# A helical minibinder against a GNAT family N-acetyltransferase

The binder covers a mostly helical patch on a GNAT family N-acetyltransferase from Roseobacteraceae. Two prolines, an isoleucine and an alanine form its nonpolar middle, with charged and polar side chains on either side.

Target sequence: MDKGSVFRSGRLTARPAGHGDAALYAALFGPDRGPPRQIADMQDWSRHAVAPWVLSHAGHPVGVGGFRIGFGEDGLELRFDFLPEVAGQGLAGEFVQAALDHAVSVLKADRIFAHVPTDTPVPARILHKAGFIADGGEDASAADTRLMRLTLRRPKARHPLPRAG

Starting binder, 84 residues: MKEYTAEEVLKEVKNREEFLKVAENILPLVEERLKENPDDEILLFFKIYLKAIISLAKKHPEEFEEGFEYFKLFLIYITKYLNE

Modelled complex:
């Protein structure tokens, strides 16, 4: 577990997704979308050692967040989703900063992007606070929601991490 | 029911419609093998998750397309397991 697959921020711990995380994925994404998302994350951990982590707070899984290697895009895509019962505690902002530190120090990322719903302001505000800006990328054609792309180029670690190994 | 090799899945499954055709042939094979081995947790996992992916492909095709390569690889894993 010294290869950057596990880390800790102040209140969060992070580990790769596994077979035992079905309940978390169902709670986050619903019964129809949870299992496919879990499969994708587990495959990315196995193939690339880069995928969204299962995030825990006070010993309990509370979210999924981390990076995907872009599909035809240069850089890493940041994603984060937290259970509603932990909303309003600053965990998403704490996670985003820790994830950026990891991306710079461990993954050596030069460009990070995210896709956020245009009708939901909280994810965009968190990312803007972290230095992401809209870059004029095309609207993604999500089935039910228009998405806006935000990009962070040449990110800097606020708390640089030692090299994993 | 038609059995597929991993090579056949790789070559034949190029889009959502072909995925559905192949996946709907593979699902009964998983279910049959599970009847023969009811305690096989891997087969149970394959059954549950393949059913969810088929449902996604039918109900939310744009989201399915975003994950197409993952779901194709999952089919390949299932075929390799069934052919062991």
């Amino acid at each position: 577990m010294d290869k950057g697959s596990v880390f800790r921020s102040g209140r969060l711990t992070a580990r790769p997704a596994g077979h035992g995380d079905a309940a978390l994925y169902a709670a986050l994404f619903g019964p129809d979308r949870g299992p496919p998302r879990q499969i994708a994350d587990m495959q990315d951990w196995s193939r690339h050692a880069v995928a969204p982590w299962v995030l825990s707070h006070a010993g309990h899984p509370v979210g999924v967040g981390g990076f995907r290697i872009g599909f035809g895009e240069d850089g890493l895509e940041l994603r984060f989703d937290f259970l509603p019962e932990v909303a309003g505690q600053g965990l998403a902002g704490e996670f985003v900063q820790a994830a950026l530190d990891h991306a710079v120090s461990v993954l050596k990322a030069d460009r990070i992007f995210a896709h956020v719903p245009t009708d939901t302001p909280v994810p965009a505000r968190i990312l803007h606070k972290a230095g992401f800006i809209a870059d004029g990328g095309e609207d993604a054609s999500a089935a039910d929601t228009r998405l806006m792309r935000l990009t962070l180029r040449r990110p800097k670690a606020r708390h640089p991490l030692p090299r994993a190994g | 029911m038609k059995e597929y090799t991993a090579e056949e899945v790789l070559k034949e499954v190029k889009n959502r419609e072909e995925f559905l055709k192949v996946a709907e042939n593979i699902l009964p094979l998983v279910e049959e093998r599970l009847k023969e081995n009811p305690d096989d947790e891997i087969l149970l996992f394959f059954k549950i998750y393949l059913k969810a992916i088929i449902s996604l492909a039918k109900k939310h095709p744009e989201e399915f397309e975003e994950g197409f390569e993952y779901f194709k690889l999952f089919l390949i894993y299932i075929t390799k397991y069934l052919n062991e």

Binder helix 3 lays F45, Y49, A52, I53 and L56 across target H19, P35, P36, Q38 and I39. Helix 4 sets Y70 against target A40, Q43, D44 and F71, while binder H60 and E63 meet target R33.

All structures and binding effects here come from computation, with nothing measured experimentally. Each design is made from, and compared with, the best one so far, called the template.

## The contact face of helices 3 and 4

Design 1 carries F45T and Y70K and is expected to be a weaker binder than the start. In the template, F45 rests on target H19 and I39, and Y70 hydrogen-bonds to target Q43 and D44. The variant cannot be placed reliably, and losing either ring could be responsible.

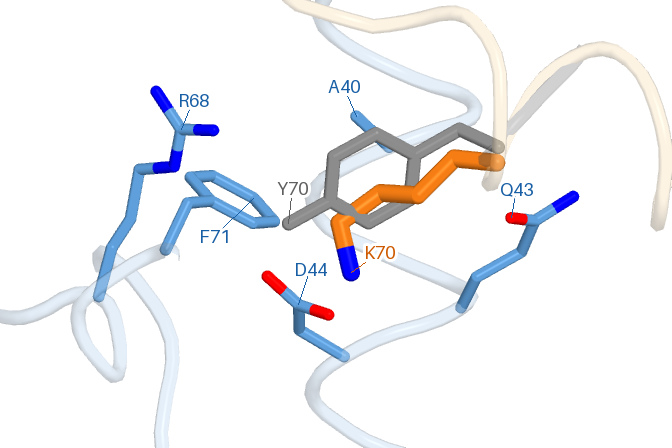
Y70K overlaid on the template's pose near target Q43, D44 and R68, with the old side chain gray, the new one orange and target residues blue. These views use one predicted model apiece and draw its polar contacts as dashes; the description keeps to bonds found in a majority of the models.

With A52R and L73M, design 2 is predicted to bind much more weakly. Binder A52 lies against target P35, and L73 against target Q43 and R47. Arginine may be too bulky beside the proline, though the new arrangement is uncertain and the methionine could also contribute.

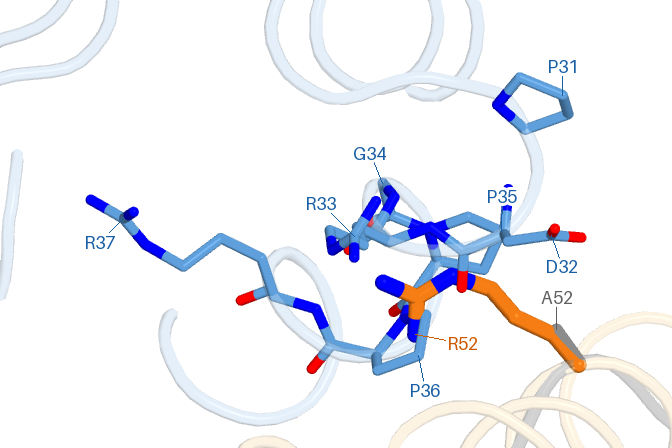
A52R overlaid on the template's pose, beside target residues P31 through R37.

Design 3 makes one mutation, I42M, and a weaker binder is expected. Binder I42 has no consistent partner on the target, and the variant has no dependable pose, so the contacts do not explain the loss.

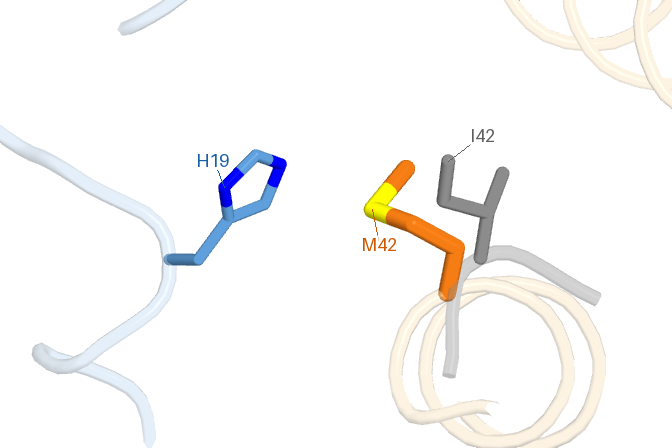
Binder I42M near target H19.

S55G, H60V, E62N and L73Q give design 4 far weaker predicted binding. Binder S55 and E62 only graze the target, but H60 hydrogen-bonds to target R33, and L73 leans on target Q43 and R47. The new contacts are unresolved. Valine cannot make histidine's side-chain hydrogen bonds and glycine tends to loosen helices, so several costs may add up.

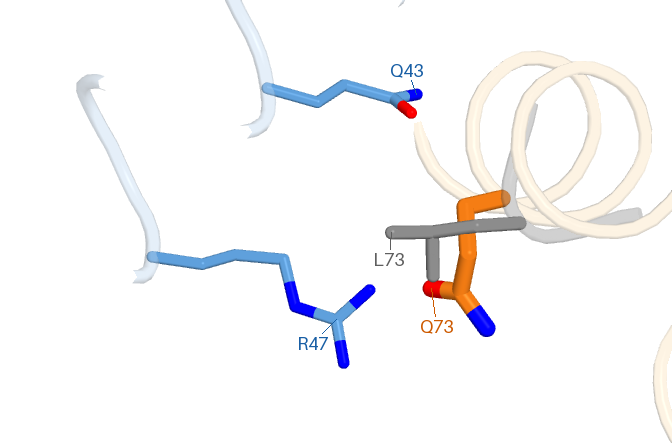
L73Q beside target Q43 and R47.

## Around the target's proline pair

Design 5 combines Y49L and I53N and is expected to be a much weaker binder. Binder Y49 covers target P35, Q38 and I39 and hydrogen-bonds to Q38, while I53 touches target P36. No trustworthy pose emerges, but leucine lacks a hydrogen-bonding group, and polar asparagine may suit a proline ring poorly.

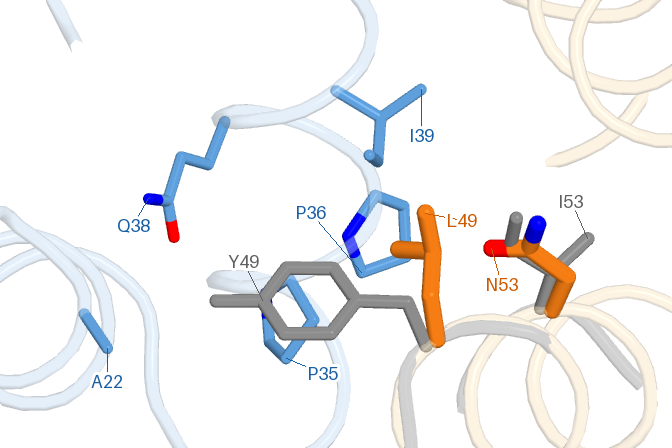
Y49L and I53N overlaid on the template's pose, with target P35, P36, Q38 and I39.

For design 6, with Y49L, L73S, F74W and Y77Q, much weaker binding is again predicted. Besides removing the tyrosine at 49, it alters binder F74, which meets target I39, and L73 and Y77, which meet target Q43. Its placement is unclear, and no single mutation can be blamed.

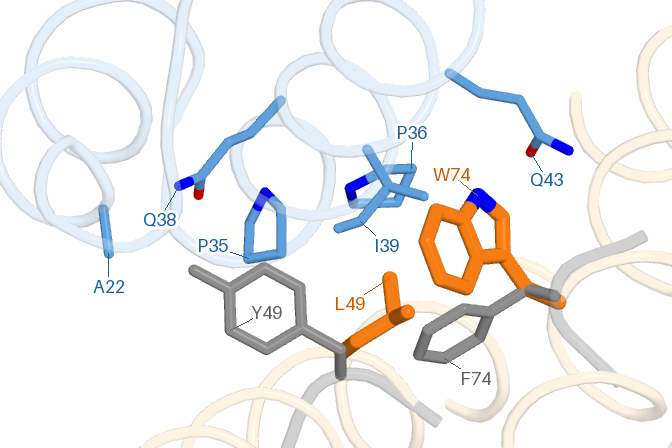
Y49L and F74W near target P35, Q38, I39 and Q43.

Design 7 carries Y49Q alone and is expected to be a stronger binder. Glutamine keeps the contacts with target P35 and I39 and the hydrogen bond to Q38, although it no longer packs against Q38. A slimmer, flexible polar side chain may fit this partly polar spot more comfortably. This design becomes the template.

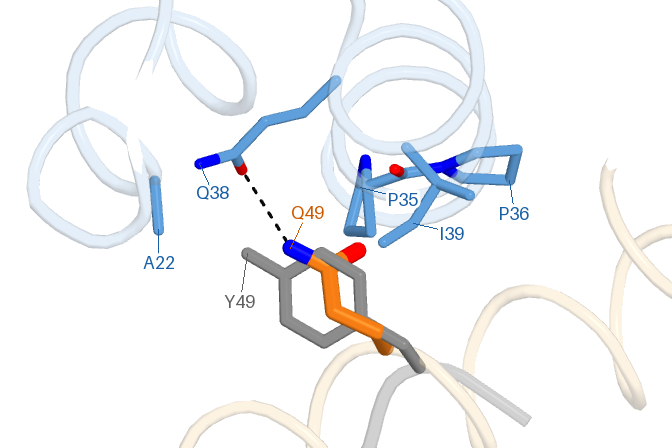
Y49Q among target P35, P36, Q38 and I39.

## The flanks at target H19 and Q43

F45V and Y70K make design 8 a much weaker binder by prediction. In this template, F45 touches target H19, I39 and M42, and Y70 has an additional hydrogen bond to target R68. The variant finds no reliable position, perhaps because both flanks lose a ring at once.

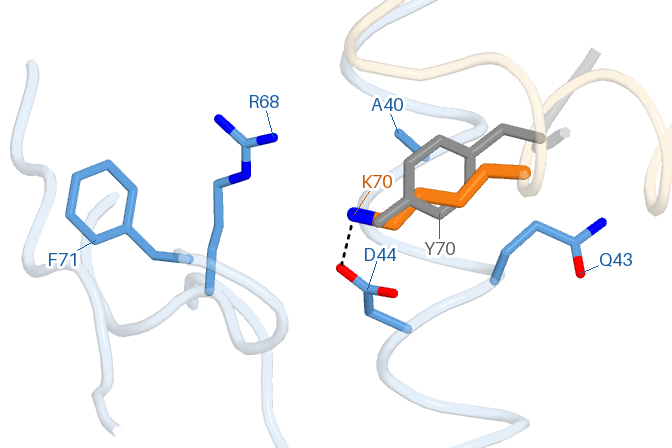
Y70K with target A40, Q43, D44, R68 and F71.

Design 9 introduces I42Y and L73W, and its expected binding is weaker. Binder I42 now sits against target H19, which the tyrosine only brushes. Tryptophan keeps leucine's contact with target R47 but loses Q43. Both larger rings appear to fit less closely than the side chains they replace.

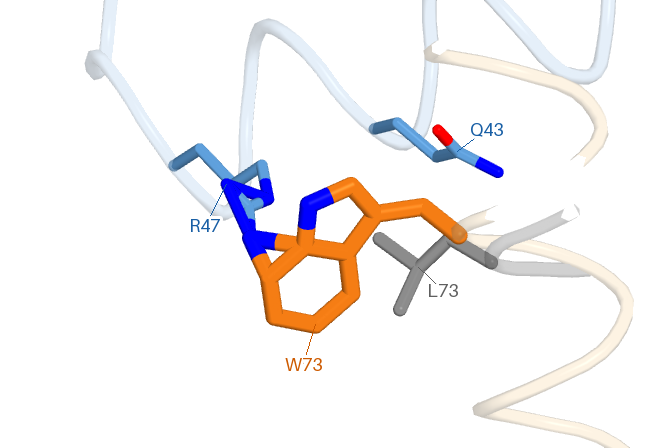
L73W beside target Q43 and R47.

Design 10, with F45V, I53V, S55K and Y70A, is expected to be a weaker binder. V53 stays on target P36, and K55 replaces serine's hydrogen bond to target D32 with a salt bridge. However, V45 makes no lasting contact, and A70 keeps only its packing against target A40 and Q43. Binder Q49 and K59 also lose their bonds to target Q38 and D32, respectively. These losses seem to outweigh new packing by binder A52 and F71.

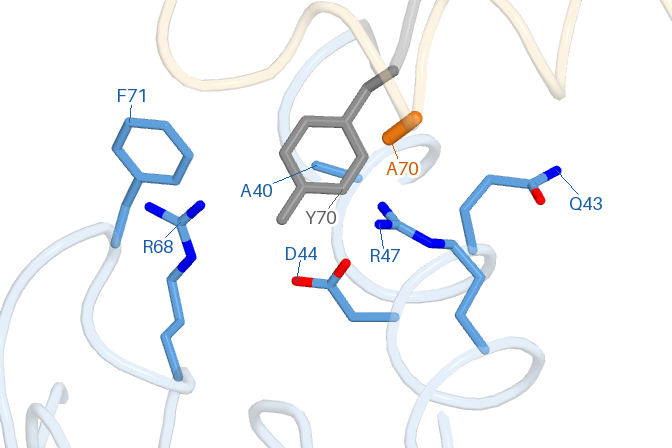
Y70A with target A40, Q43, D44, R47, R68 and F71.

Pairing I42M with Y77E in design 11 yields a stronger predicted binder. Methionine rests on target H19 as isoleucine does, while glutamate gives up tyrosine's contact with target Q43. These contacts do not explain the gain. Since I42M alone is unfavorable in the starting binder, its effect may depend on context, or Y77E may supply the benefit. Both mutations enter the template.

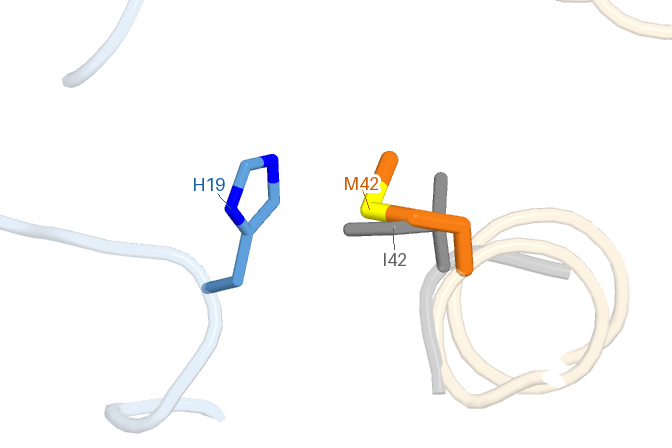
Binder I42M beside target H19.

Design 12 applies F45V and Y70K to this template and is expected to bind more weakly. V45 retains target H19 but loses target I39 and M42. K70 forms a salt bridge with target D44, yet it lacks tyrosine's hydrogen bonds and brings positive charge close to target R68, which may offset the attraction. Binder Q49 also loses its hold on target P35 and Q38.

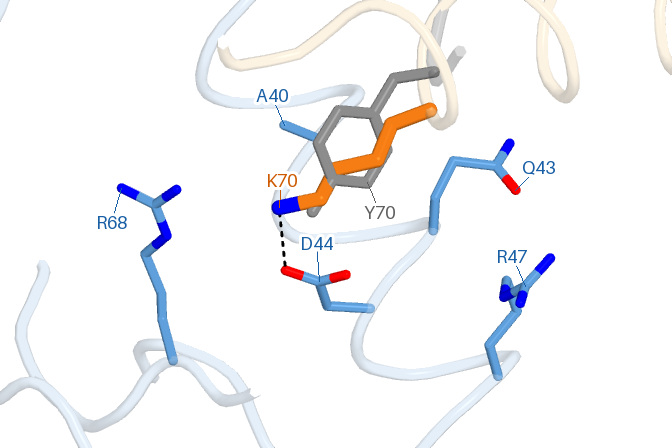
Y70K near target A40, Q43, D44, R47 and R68.

## The charged rim and the aromatic contacts

In design 13, F45M, L56I, E63F and E66F lead to a far weaker expected binder. The template's E63 forms a salt bridge with target R33, which phenylalanine cannot do. F45 and L56 provide packing around target I39 and P36, while E66 only skims target A142. Without a reliable pose, the lost charge pair is just one plausible cause.

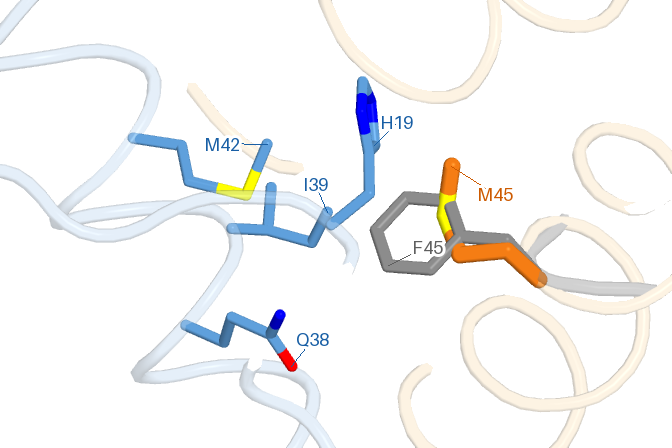
F45M overlaid on the template's pose, with target H19, Q38, I39 and M42.

Design 14 carries M42I, E62D, E63S and F71V, and is predicted to be much weaker. Serine likewise cannot form the salt bridge to target R33, and valine may fall short of target P36, which binder F71 reaches. Binder M42 touches target H19, and E62 is marginal. The variant's contacts are uncertain, and the effects cannot be separated.

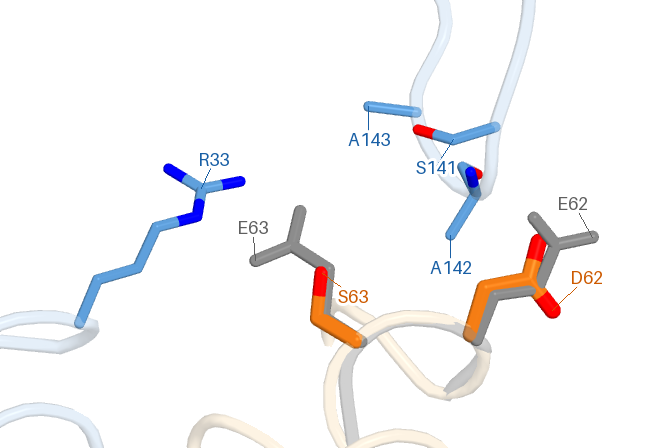
E63S and E62D near target R33, S141, A142 and A143.

Design 15 combines F45V, I53V, S55K and K80E and is expected to be a stronger binder. V53 settles against target P36, which I53 only grazes in this template, and K55 turns a glancing contact with target D32 into a salt bridge. V45 keeps only target H19, and position 80 has no stable contact before or after. The gains at 53 and 55 may explain the result, though neither is isolated. All four mutations join the template.

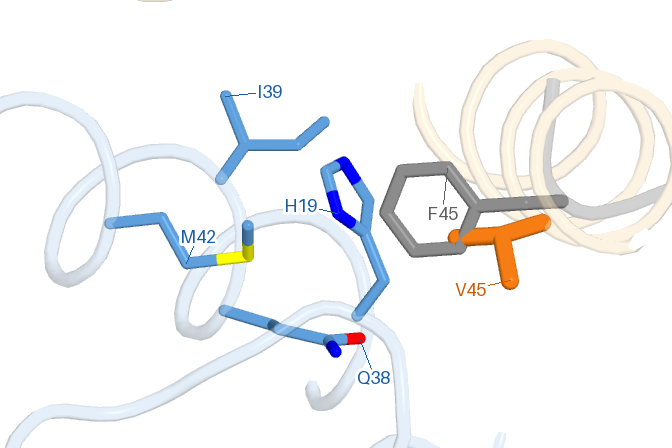
F45V with target H19, Q38, I39 and M42.

With Y70K alone, design 16 is expected to be a much weaker binder. Lysine pairs with target D44 but sits near the like charge of target R68. It loses tyrosine's contact with target F71 and the backbone hydrogen bond with target Q43, and binder Q49 slips off target P35. This isolates the cost of Y70K and suggests that it also contributes to the losses in designs 1, 8 and 12.

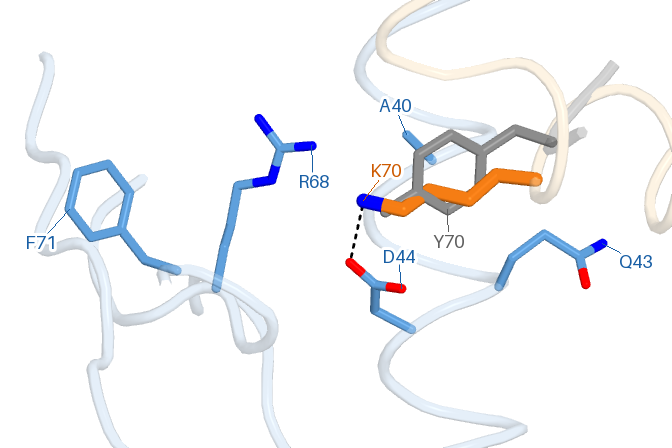
Y70K among target A40, Q43, D44, R68 and F71.

## The whole interface

Design 15 is the best overall. It has a confidently modelled interface and is expected to be a far stronger binder than the start, carrying I42M, F45V, Y49Q, I53V, S55K, Y77E and K80E.

Final sequence: MKEYTAEEVLKEVKNREEFLKVAENILPLVEERLKENPDDEMLLVFKIQLKAVIKLAKKHPEEFEEGFEYFKLFLIEITEYLNE

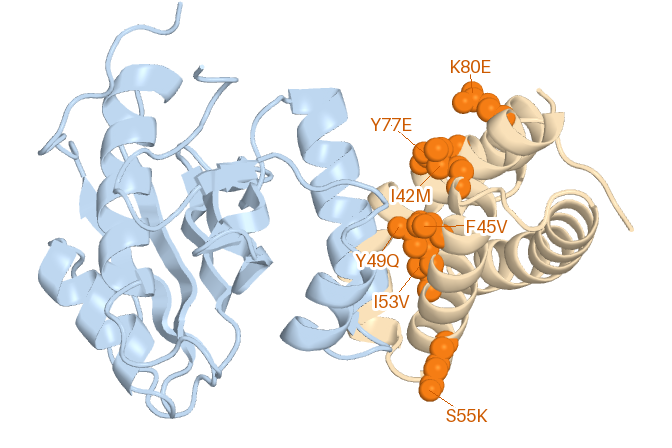
The final complex, with the target pale blue, the binder pale orange and side chains that differ from the start as orange spheres.

The predictions favor a nonpolar cover over target P35, P36 and I39, supplied by a small A52, aliphatic V53 and L56, and aromatic F71 and F74 on the binder. Single mutations give the clearest preferences: glutamine over tyrosine at binder position 49, and tyrosine over lysine at 70, where a neutral ring can both pack and hydrogen-bond near target D44 and R68.

At the rim, the favored design matches binder K55 to target D32, and binder H60 and E63 to target R33. Binder M42 and V45 meet target H19, and L73 meets target R47. Support for these choices comes from combined mutations, which also show that rings at 45 and 77 are dispensable.

The predictions argue most directly against lysine at 70. More tentatively, they disfavor alanine there, leucine at 49, bulk at 52, a polar side chain at 53, and replacing H60, E63 or L73.